User: The target is an HMA domain-containing protein from Pseudomonadota, possibly just one domain of it.

Target sequence: MIAFEVNDMTCGHCAGAITEALKAVDNHAKFTVDPARHLVTIESTDVDPNKLRDAIADAGYTPVRVEDATANACTQAKSCCGQQQ

Starting minibinder: SNNNSSKISPLMLRNFMRDFETYVELLRRLKESPSPEIRAEAEALRDHLMMQAAKMAVYDPKLMELYRKLMEHEEKAPEILREFIRVAARLQ

Predicted complex (target, then binder):
């Protein structure tokens, strides 16, 4: 799962334009575009995340790749939470 | 690999033009039959167009001038946006 924060996605027309741009890169992937959270997620894709980012940027928006903070936050913080050191 | 990475994206301009066409249609519908729902949609779309215009305006002094006029004269948005599109299309 690949995710982008798109803070300039502020209306429903933004979501449609972003979805259209992503489908042009990978028409078989599952896209979830959430304007309220400024979040775009892409599932079931083999496409390079940089190409997906470039597609969103080309549509006129400013994507920032985010790590998957919902399910995997503790994986990155393994060394800080509950470790002896 | 091309050397035009700092110009207005053709896709961004196409999306802008399509959104502008929708905006004008919503305004036409409001003249025929007032509707709070269509008015809210038209206002949201106008705000979106203004935000996208700001992003494109950084690439050309004439676009920046039109963007400033758009911010100052919101009541003239359709005519200012139409000129904005005409200038942006010439930059392609």
């Amino acid at each position: 799962m690949i995710a982008f924060e798109v803070n300039d996605m502020t209306c429903g027309h933004c979501a449609g334009a972003i979805t259209e741009a992503l489908k042009a890169v990978d028409n078989h992937a599952k896209f979830t575009v959430d304007p309220a959270r400024h979040l775009v997620t892409i599932e079931s894709t083999d496409v390079d995340p940089n190409k997906l980012r470039d597609a969103i940027a080309d549509a006129g928006y400013t994507p920032v790749r985010v790590e998957d903070a919902t399910a995997n936050a503790c994986t990155q913080a393994k060394s800080c939470c509950g470790q002896q050191q | 690999s091309n050397n035009n990475s700092s110009k207005i994206s053709p896709l961004m301009l196409r999306n802008f033009m399509r959104d502008f066409e929708t905006y004008v249609e919503l305004l036409r519908r409001l003249k025929e039959s007032p509707s709070p729902e269509i008015r809210a949609e038209a206002e949201a779309l106008r705000d979106h167009l203004m935000m996208q215009a700001a992003k494109m305006a950084v690439y050309d002094p004439k676009l920046m001038e039109l963007y400033r006029k758009l911010m100052e004269h919101e009541e003239k948005a359709p005519e200012i946006l139409r000129e904005f599109i005409r200038v942006a299309a010439r930059l392609q």

All structures and binding changes here are computational predictions, not observations.

The first design makes the substitution Glu41Arg in the binder's second helix, where glutamate grazes target His13. Is predicted binding up, down or flat?

Model: Down. No reliable bound arrangement emerges, and so faint an original contact does little to explain the drop.

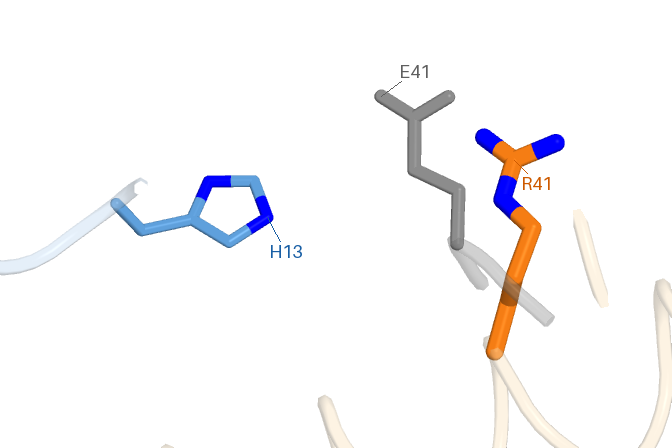
Glu41Arg near target His13, with the old side chain gray, the new one orange and target residues blue. Dashes in these pictures mark polar contacts in a single prediction; the discussion ignores those that don't recur across predictions.

User: Binder Lys55, also in helix 2, forms a salt bridge with target Asp8 and a hydrogen bond to the target's Gly60 backbone. How does Lys55Gln change predicted affinity?

Model: It falls, and the binder's placement becomes uncertain. Neutral glutamine cannot form the salt bridge, which probably matters.

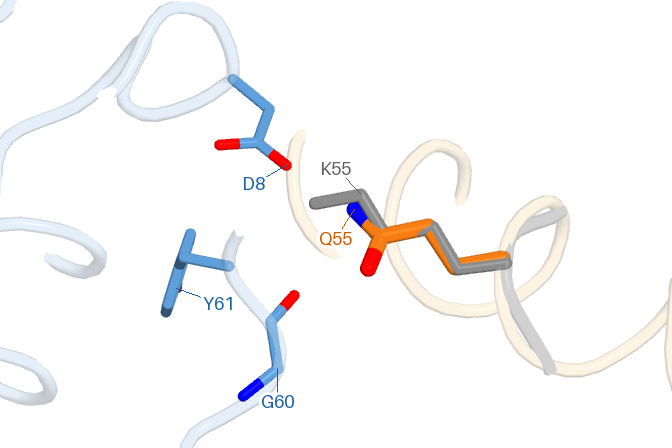
Lys55Gln overlaid on the parent's pose, with target Asp8, Gly60 and Tyr61.

User: Binder Leu11, in helix 1, rests against target Asp58 and Ala59. Does Leu11Tyr hold on as well?

Model: No, it is predicted to hold less well, with no dependable pose. The ring may be too bulky here.

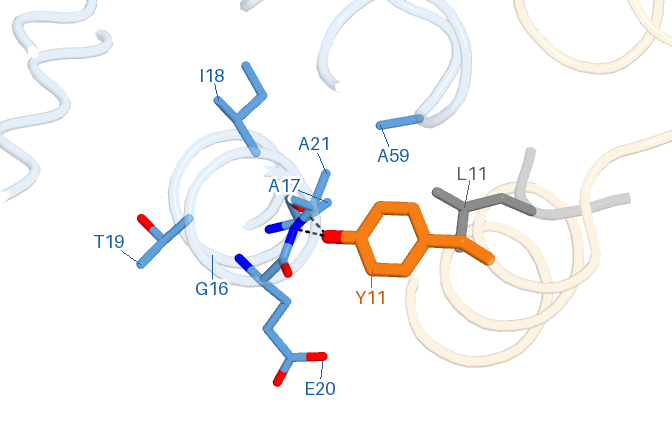
Leu11Tyr with target residues including Ala17, Glu20, Ala21 and Ala59.

User: Binder Asp19, in helix 1, only brushes target His13. What is the expected outcome of Asp19Phe?

Model: Probably improved binding, and this becomes the parent sequence. Phenylalanine lies against target His13, while binder Glu41 and His48 gain hydrogen bonds to target His13 and Thr10, respectively. An aromatic ring likely covers this surface better than a short carboxylate, which is costly to remove from water.

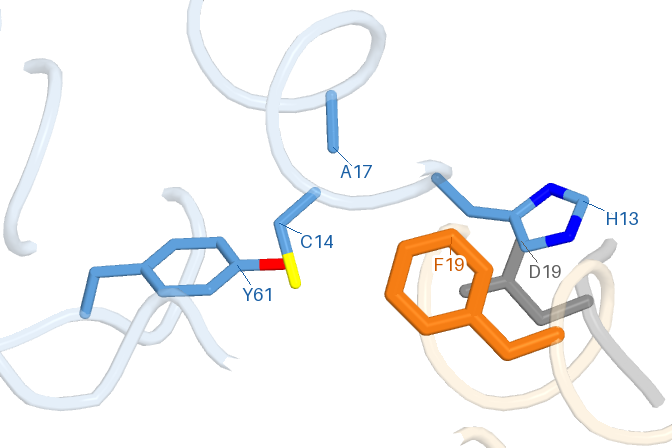
Asp19Phe with target His13, Cys14, Ala17 and Tyr61.

User: With binder Glu41 now hydrogen-bonded to target His13, how does Glu41Arg affect recognition?

Model: Predicted recognition suffers greatly, and the complex cannot be modelled with confidence. Arginine reverses the charge and cannot accept a hydrogen bond as glutamate does, so it may be a poor neighbour for the histidine.

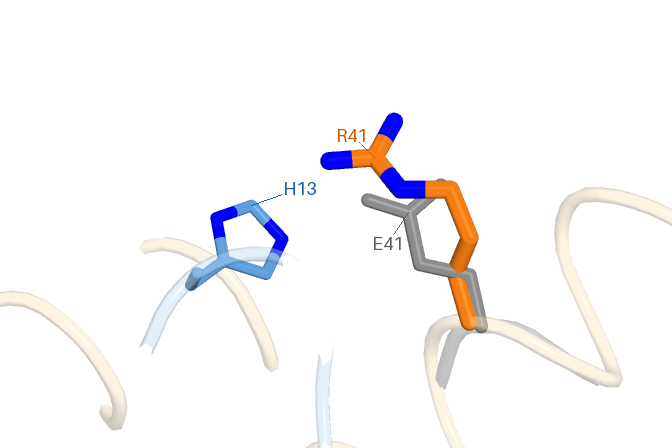
Glu41Arg overlaid on the parent's pose, beside target His13.

User: Binder Asn15, in helix 1, hydrogen-bonds to the backbone of target Ala59. Does Asn15Lys cost us anything?

Model: Yes, a great deal of predicted binding, and no convincing pose remains. Lysine may lose that bond while bringing a charge against a partly nonpolar surface.

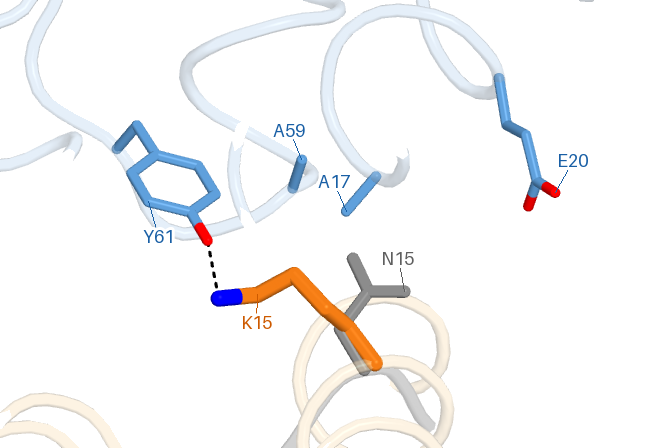
Asn15Lys with target Ala17, Glu20, Ala59 and Tyr61.

User: In this parent sequence, Lys55 pairs with target Asp8 and hydrogen-bonds to the target's Thr62 and Gly60 backbone. Up, down or flat for Lys55Met?

Model: Sharply down in the prediction, with the binding mode unresolved. Methionine has similar reach but, like glutamine, lacks the charged amino group, suggesting that lysine's tip is what counts.

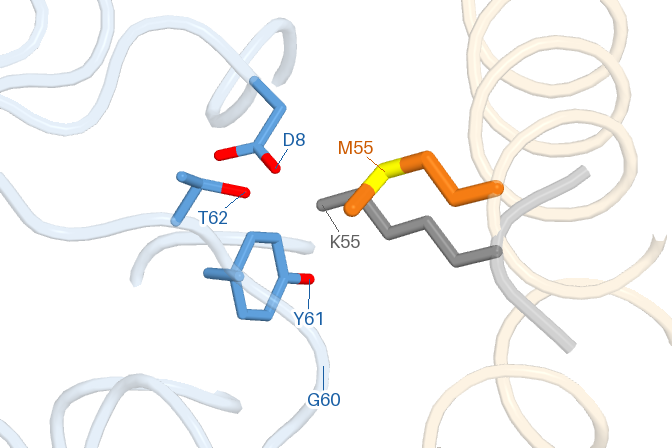
Lys55Met with target Asp8, Gly60, Tyr61 and Thr62.

User: Binder Arg14, in helix 1, forms a salt bridge with target Glu20. Describe the change in predicted affinity from Arg14Lys.

Model: Predicted affinity holds about steady, and the parent sequence keeps arginine. Lysine makes no lasting target contact, so this bridge seems dispensable, perhaps because water competes for it.

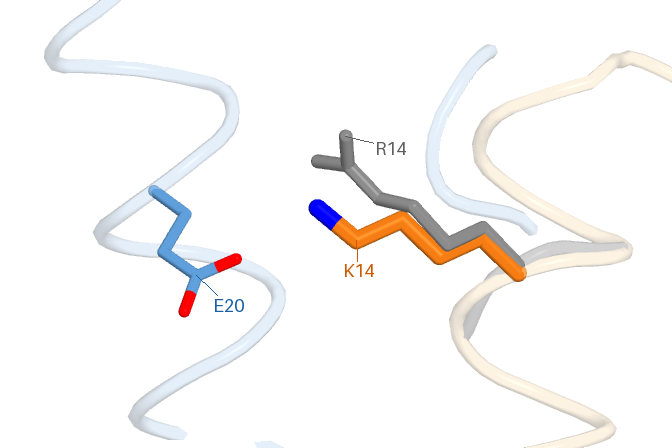
Arg14Lys near target Glu20.

User: Binder Leu11 now sits against target Ala21 and Ala59. Does Leu11Glu hold on as well as before?

Model: No, its modelled grip is weaker. Glutamate touches target Asp58 and Ala59. Binder Phe19 and His48 gain contacts, but binder Ser9 loses packing and a hydrogen bond with target Asp58, and binder Met12 loses contact with target Ala59. Repulsion between the two carboxylates may unsettle this end.

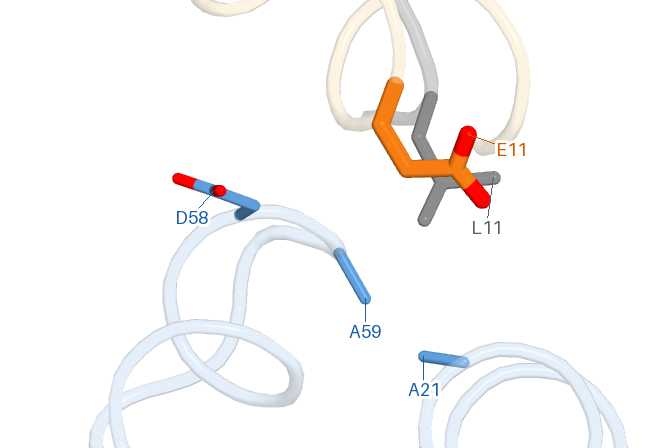
Leu11Glu with target Ala21, Asp58 and Ala59.

User: Returning to binder Asn15 and its bond to the target's Ala59 backbone, what should we expect from Asn15Tyr?

Model: Much stronger predicted binding, so Tyr15 joins Phe19 in the parent sequence. Tyrosine nestles against target Ala17, Glu20 and Ala59, hydrogen-bonding to Glu20 and the Ala17 backbone. A ring covering small alanines, plus a polar hydroxyl, apparently outweighs losing binder Arg14's salt bridge and a hydrogen bond from binder Ser9 to target Asp58.

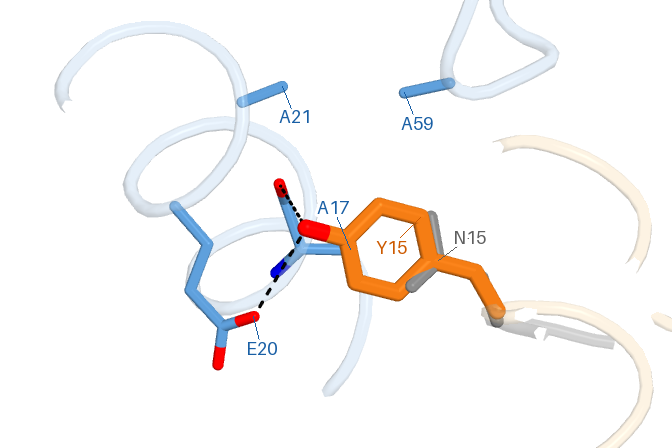
Asn15Tyr with target Ala17, Glu20, Ala21 and Ala59.

User: Binder Thr22, in helix 1, hardly reaches target His13. What does Thr22Leu do to recognition?

Model: Predicted recognition looks essentially the same, so threonine stays. Leucine does lean against the histidine, but that extra contact seems to add little.

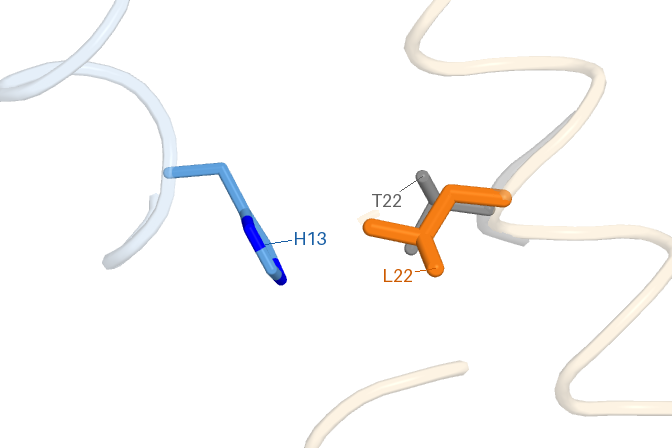
Thr22Leu beside target His13.

User: Binder Tyr15 engages target Ala17, Glu20 and Ala59. Is there a cost to Tyr15Ser?

Model: Yes, a large predicted loss, leaving no trustworthy pose. Serine keeps a hydroxyl but probably lacks the reach and surface to span these residues.

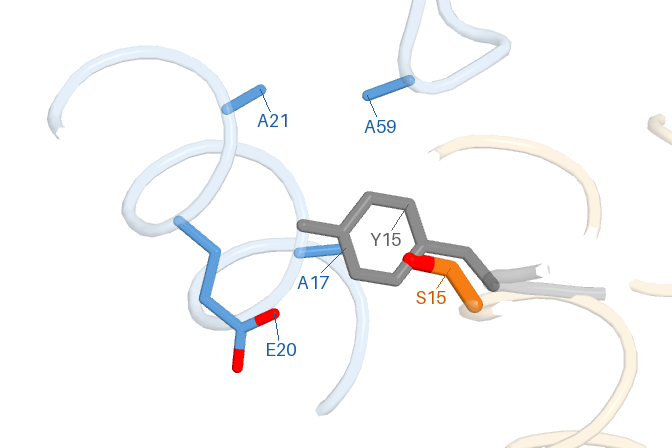
Tyr15Ser with target Ala17, Glu20, Ala21 and Ala59.

User: In the current parent sequence, Leu11 contacts target Asp58 and Ala59. Does Leu11Tyr send binding up or down, or leave it flat?

Model: Far down, as computed, and again the binder cannot be placed reliably. Losses in two backgrounds suggest that tyrosine itself fits poorly here.

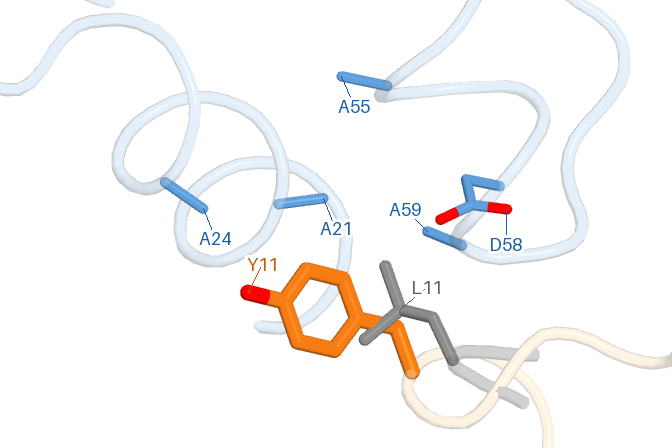
Leu11Tyr with target Ala21, Ala24, Ala55, Asp58 and Ala59.

User: Binder His48, in helix 2, hydrogen-bonds to target Thr10 and Tyr61 and presses against target Cys11, Cys14 and Tyr61. What happens to affinity with His48Met?

Model: Predicted affinity falls. Methionine retains only the contact with target Cys14. It may take up similar room without supplying the hydrogen bonds that offset histidine's bulk.

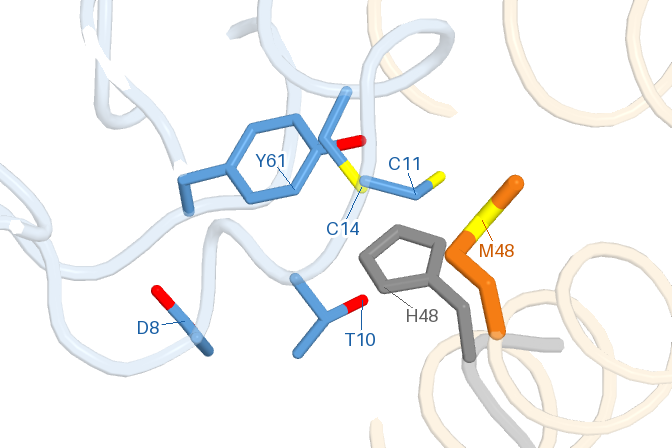
His48Met with target Asp8, Thr10, Cys11, Cys14 and Tyr61.

User: Binder Gln52, in helix 2, hydrogen-bonds to the target's Gly60 backbone. Does Gln52Asn keep the same hold?

Model: No, it is expected to hold far less well, and its docking is uncertain. Asparagine has the same amide on a chain one carbon shorter, so it probably cannot reach that backbone.

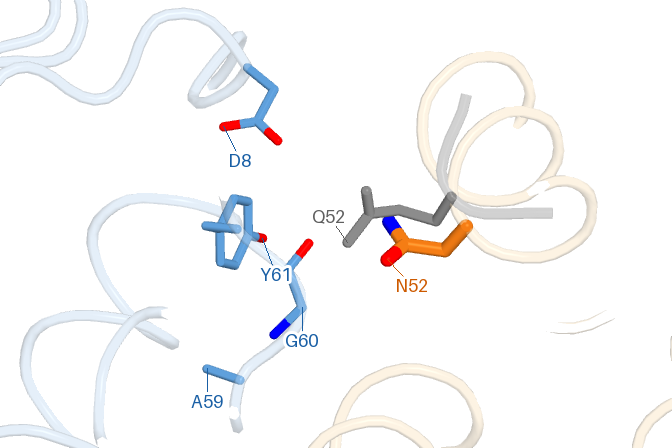
Gln52Asn with target Asp8, Ala59, Gly60 and Tyr61.

User: Binder Met12, in helix 1, lies over target Ala59 and Gly60 and shares a backbone-to-backbone hydrogen bond with target Asp58. What is the expected outcome of Met12Trp?

Model: Greatly diminished binding is expected. Tryptophan keeps the same contacts, so they do not explain the loss. Its rigid bulk may strain the fit.

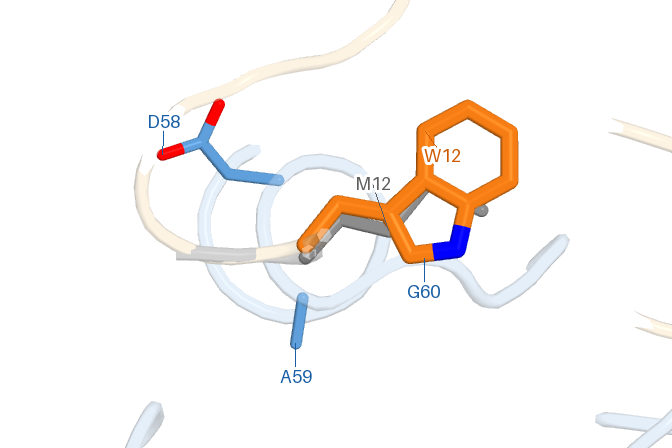
Met12Trp with target Asp58, Ala59 and Gly60.

User: How is recognition affected by Leu11His, replacing the binder leucine that meets target Asp58 and Ala59?

Model: Modelled recognition suffers badly. Histidine touches target Asp58 but not Ala59, although binder Gln52 gains packing against target Gly60. Together with tyrosine and glutamate, this suggests a preference for a nonpolar, aliphatic side chain.

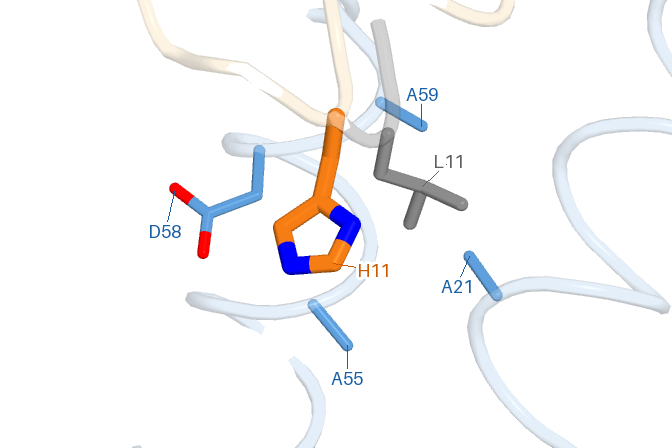
Leu11His with target Ala21, Ala55, Asp58 and Ala59.

User: Binder His48 still contacts target Thr10, Cys11, Cys14 and Tyr61. Does His48Ser cost us any binding?

Model: No, it gains predicted binding and becomes the parent sequence. Serine only skims target Thr10, Cys14 and Tyr61, so its contacts do not account for the gain. A small residue may relieve crowding that histidine and methionine both cause.

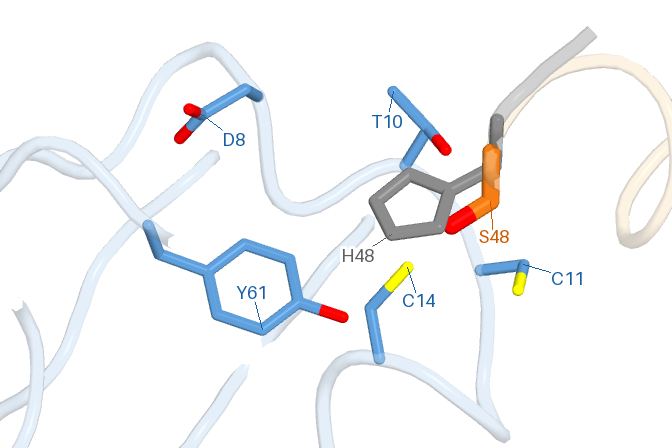
His48Ser with target Asp8, Thr10, Cys11, Cys14 and Tyr61.

User: Which design is best overall?

Model: The one combining Asn15Tyr, Asp19Phe and His48Ser. It is predicted to bind far better than the start, with a confidently modelled interface.

Its sequence: SNNNSSKISPLMLRYFMRFFETYVELLRRLKESPSPEIRAEAEALRDSLMMQAAKMAVYDPKLMELYRKLMEHEEKAPEILREFIRVAARLQ

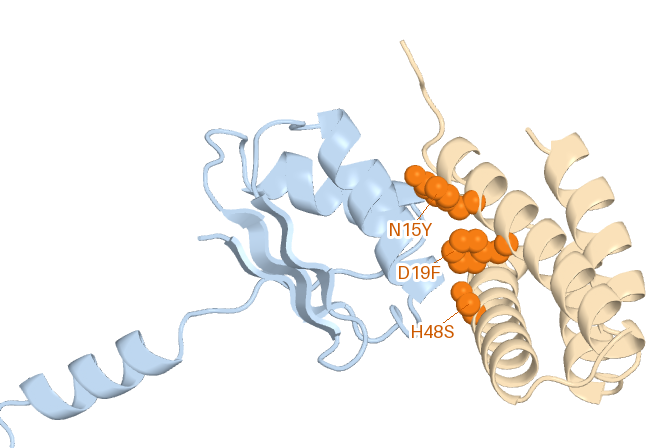
The final complex, with the target pale blue, the binder pale orange and side chains that differ from the start as orange spheres.

User: What does this target want from a binder?

Model: On binder helix 1, the predictions favor two aromatics: Tyr15 across target Ala17, Glu20 and Ala59, and Phe19 against target His13, Cys14 and Ala17. Nearby, they favor the medium-sized nonpolar side chains of binder Leu11 and Met12, covering target Asp58 to Gly60.

On helix 2, they favor polar groups with suitable charge and reach: binder Glu41 for target His13, binder Gln52 for the target's Gly60 backbone, and binder Lys55 for target Asp8, Gly60 and Thr62. Small serine is the best residue tried at binder position 48, despite making less contact.

In the binder, the predictions argue against rings or a negative charge at 11, tryptophan at 12, lysine or serine at 15, arginine at 41, methionine at 48, a shorter amide at 52 and losing the positive charge at 55.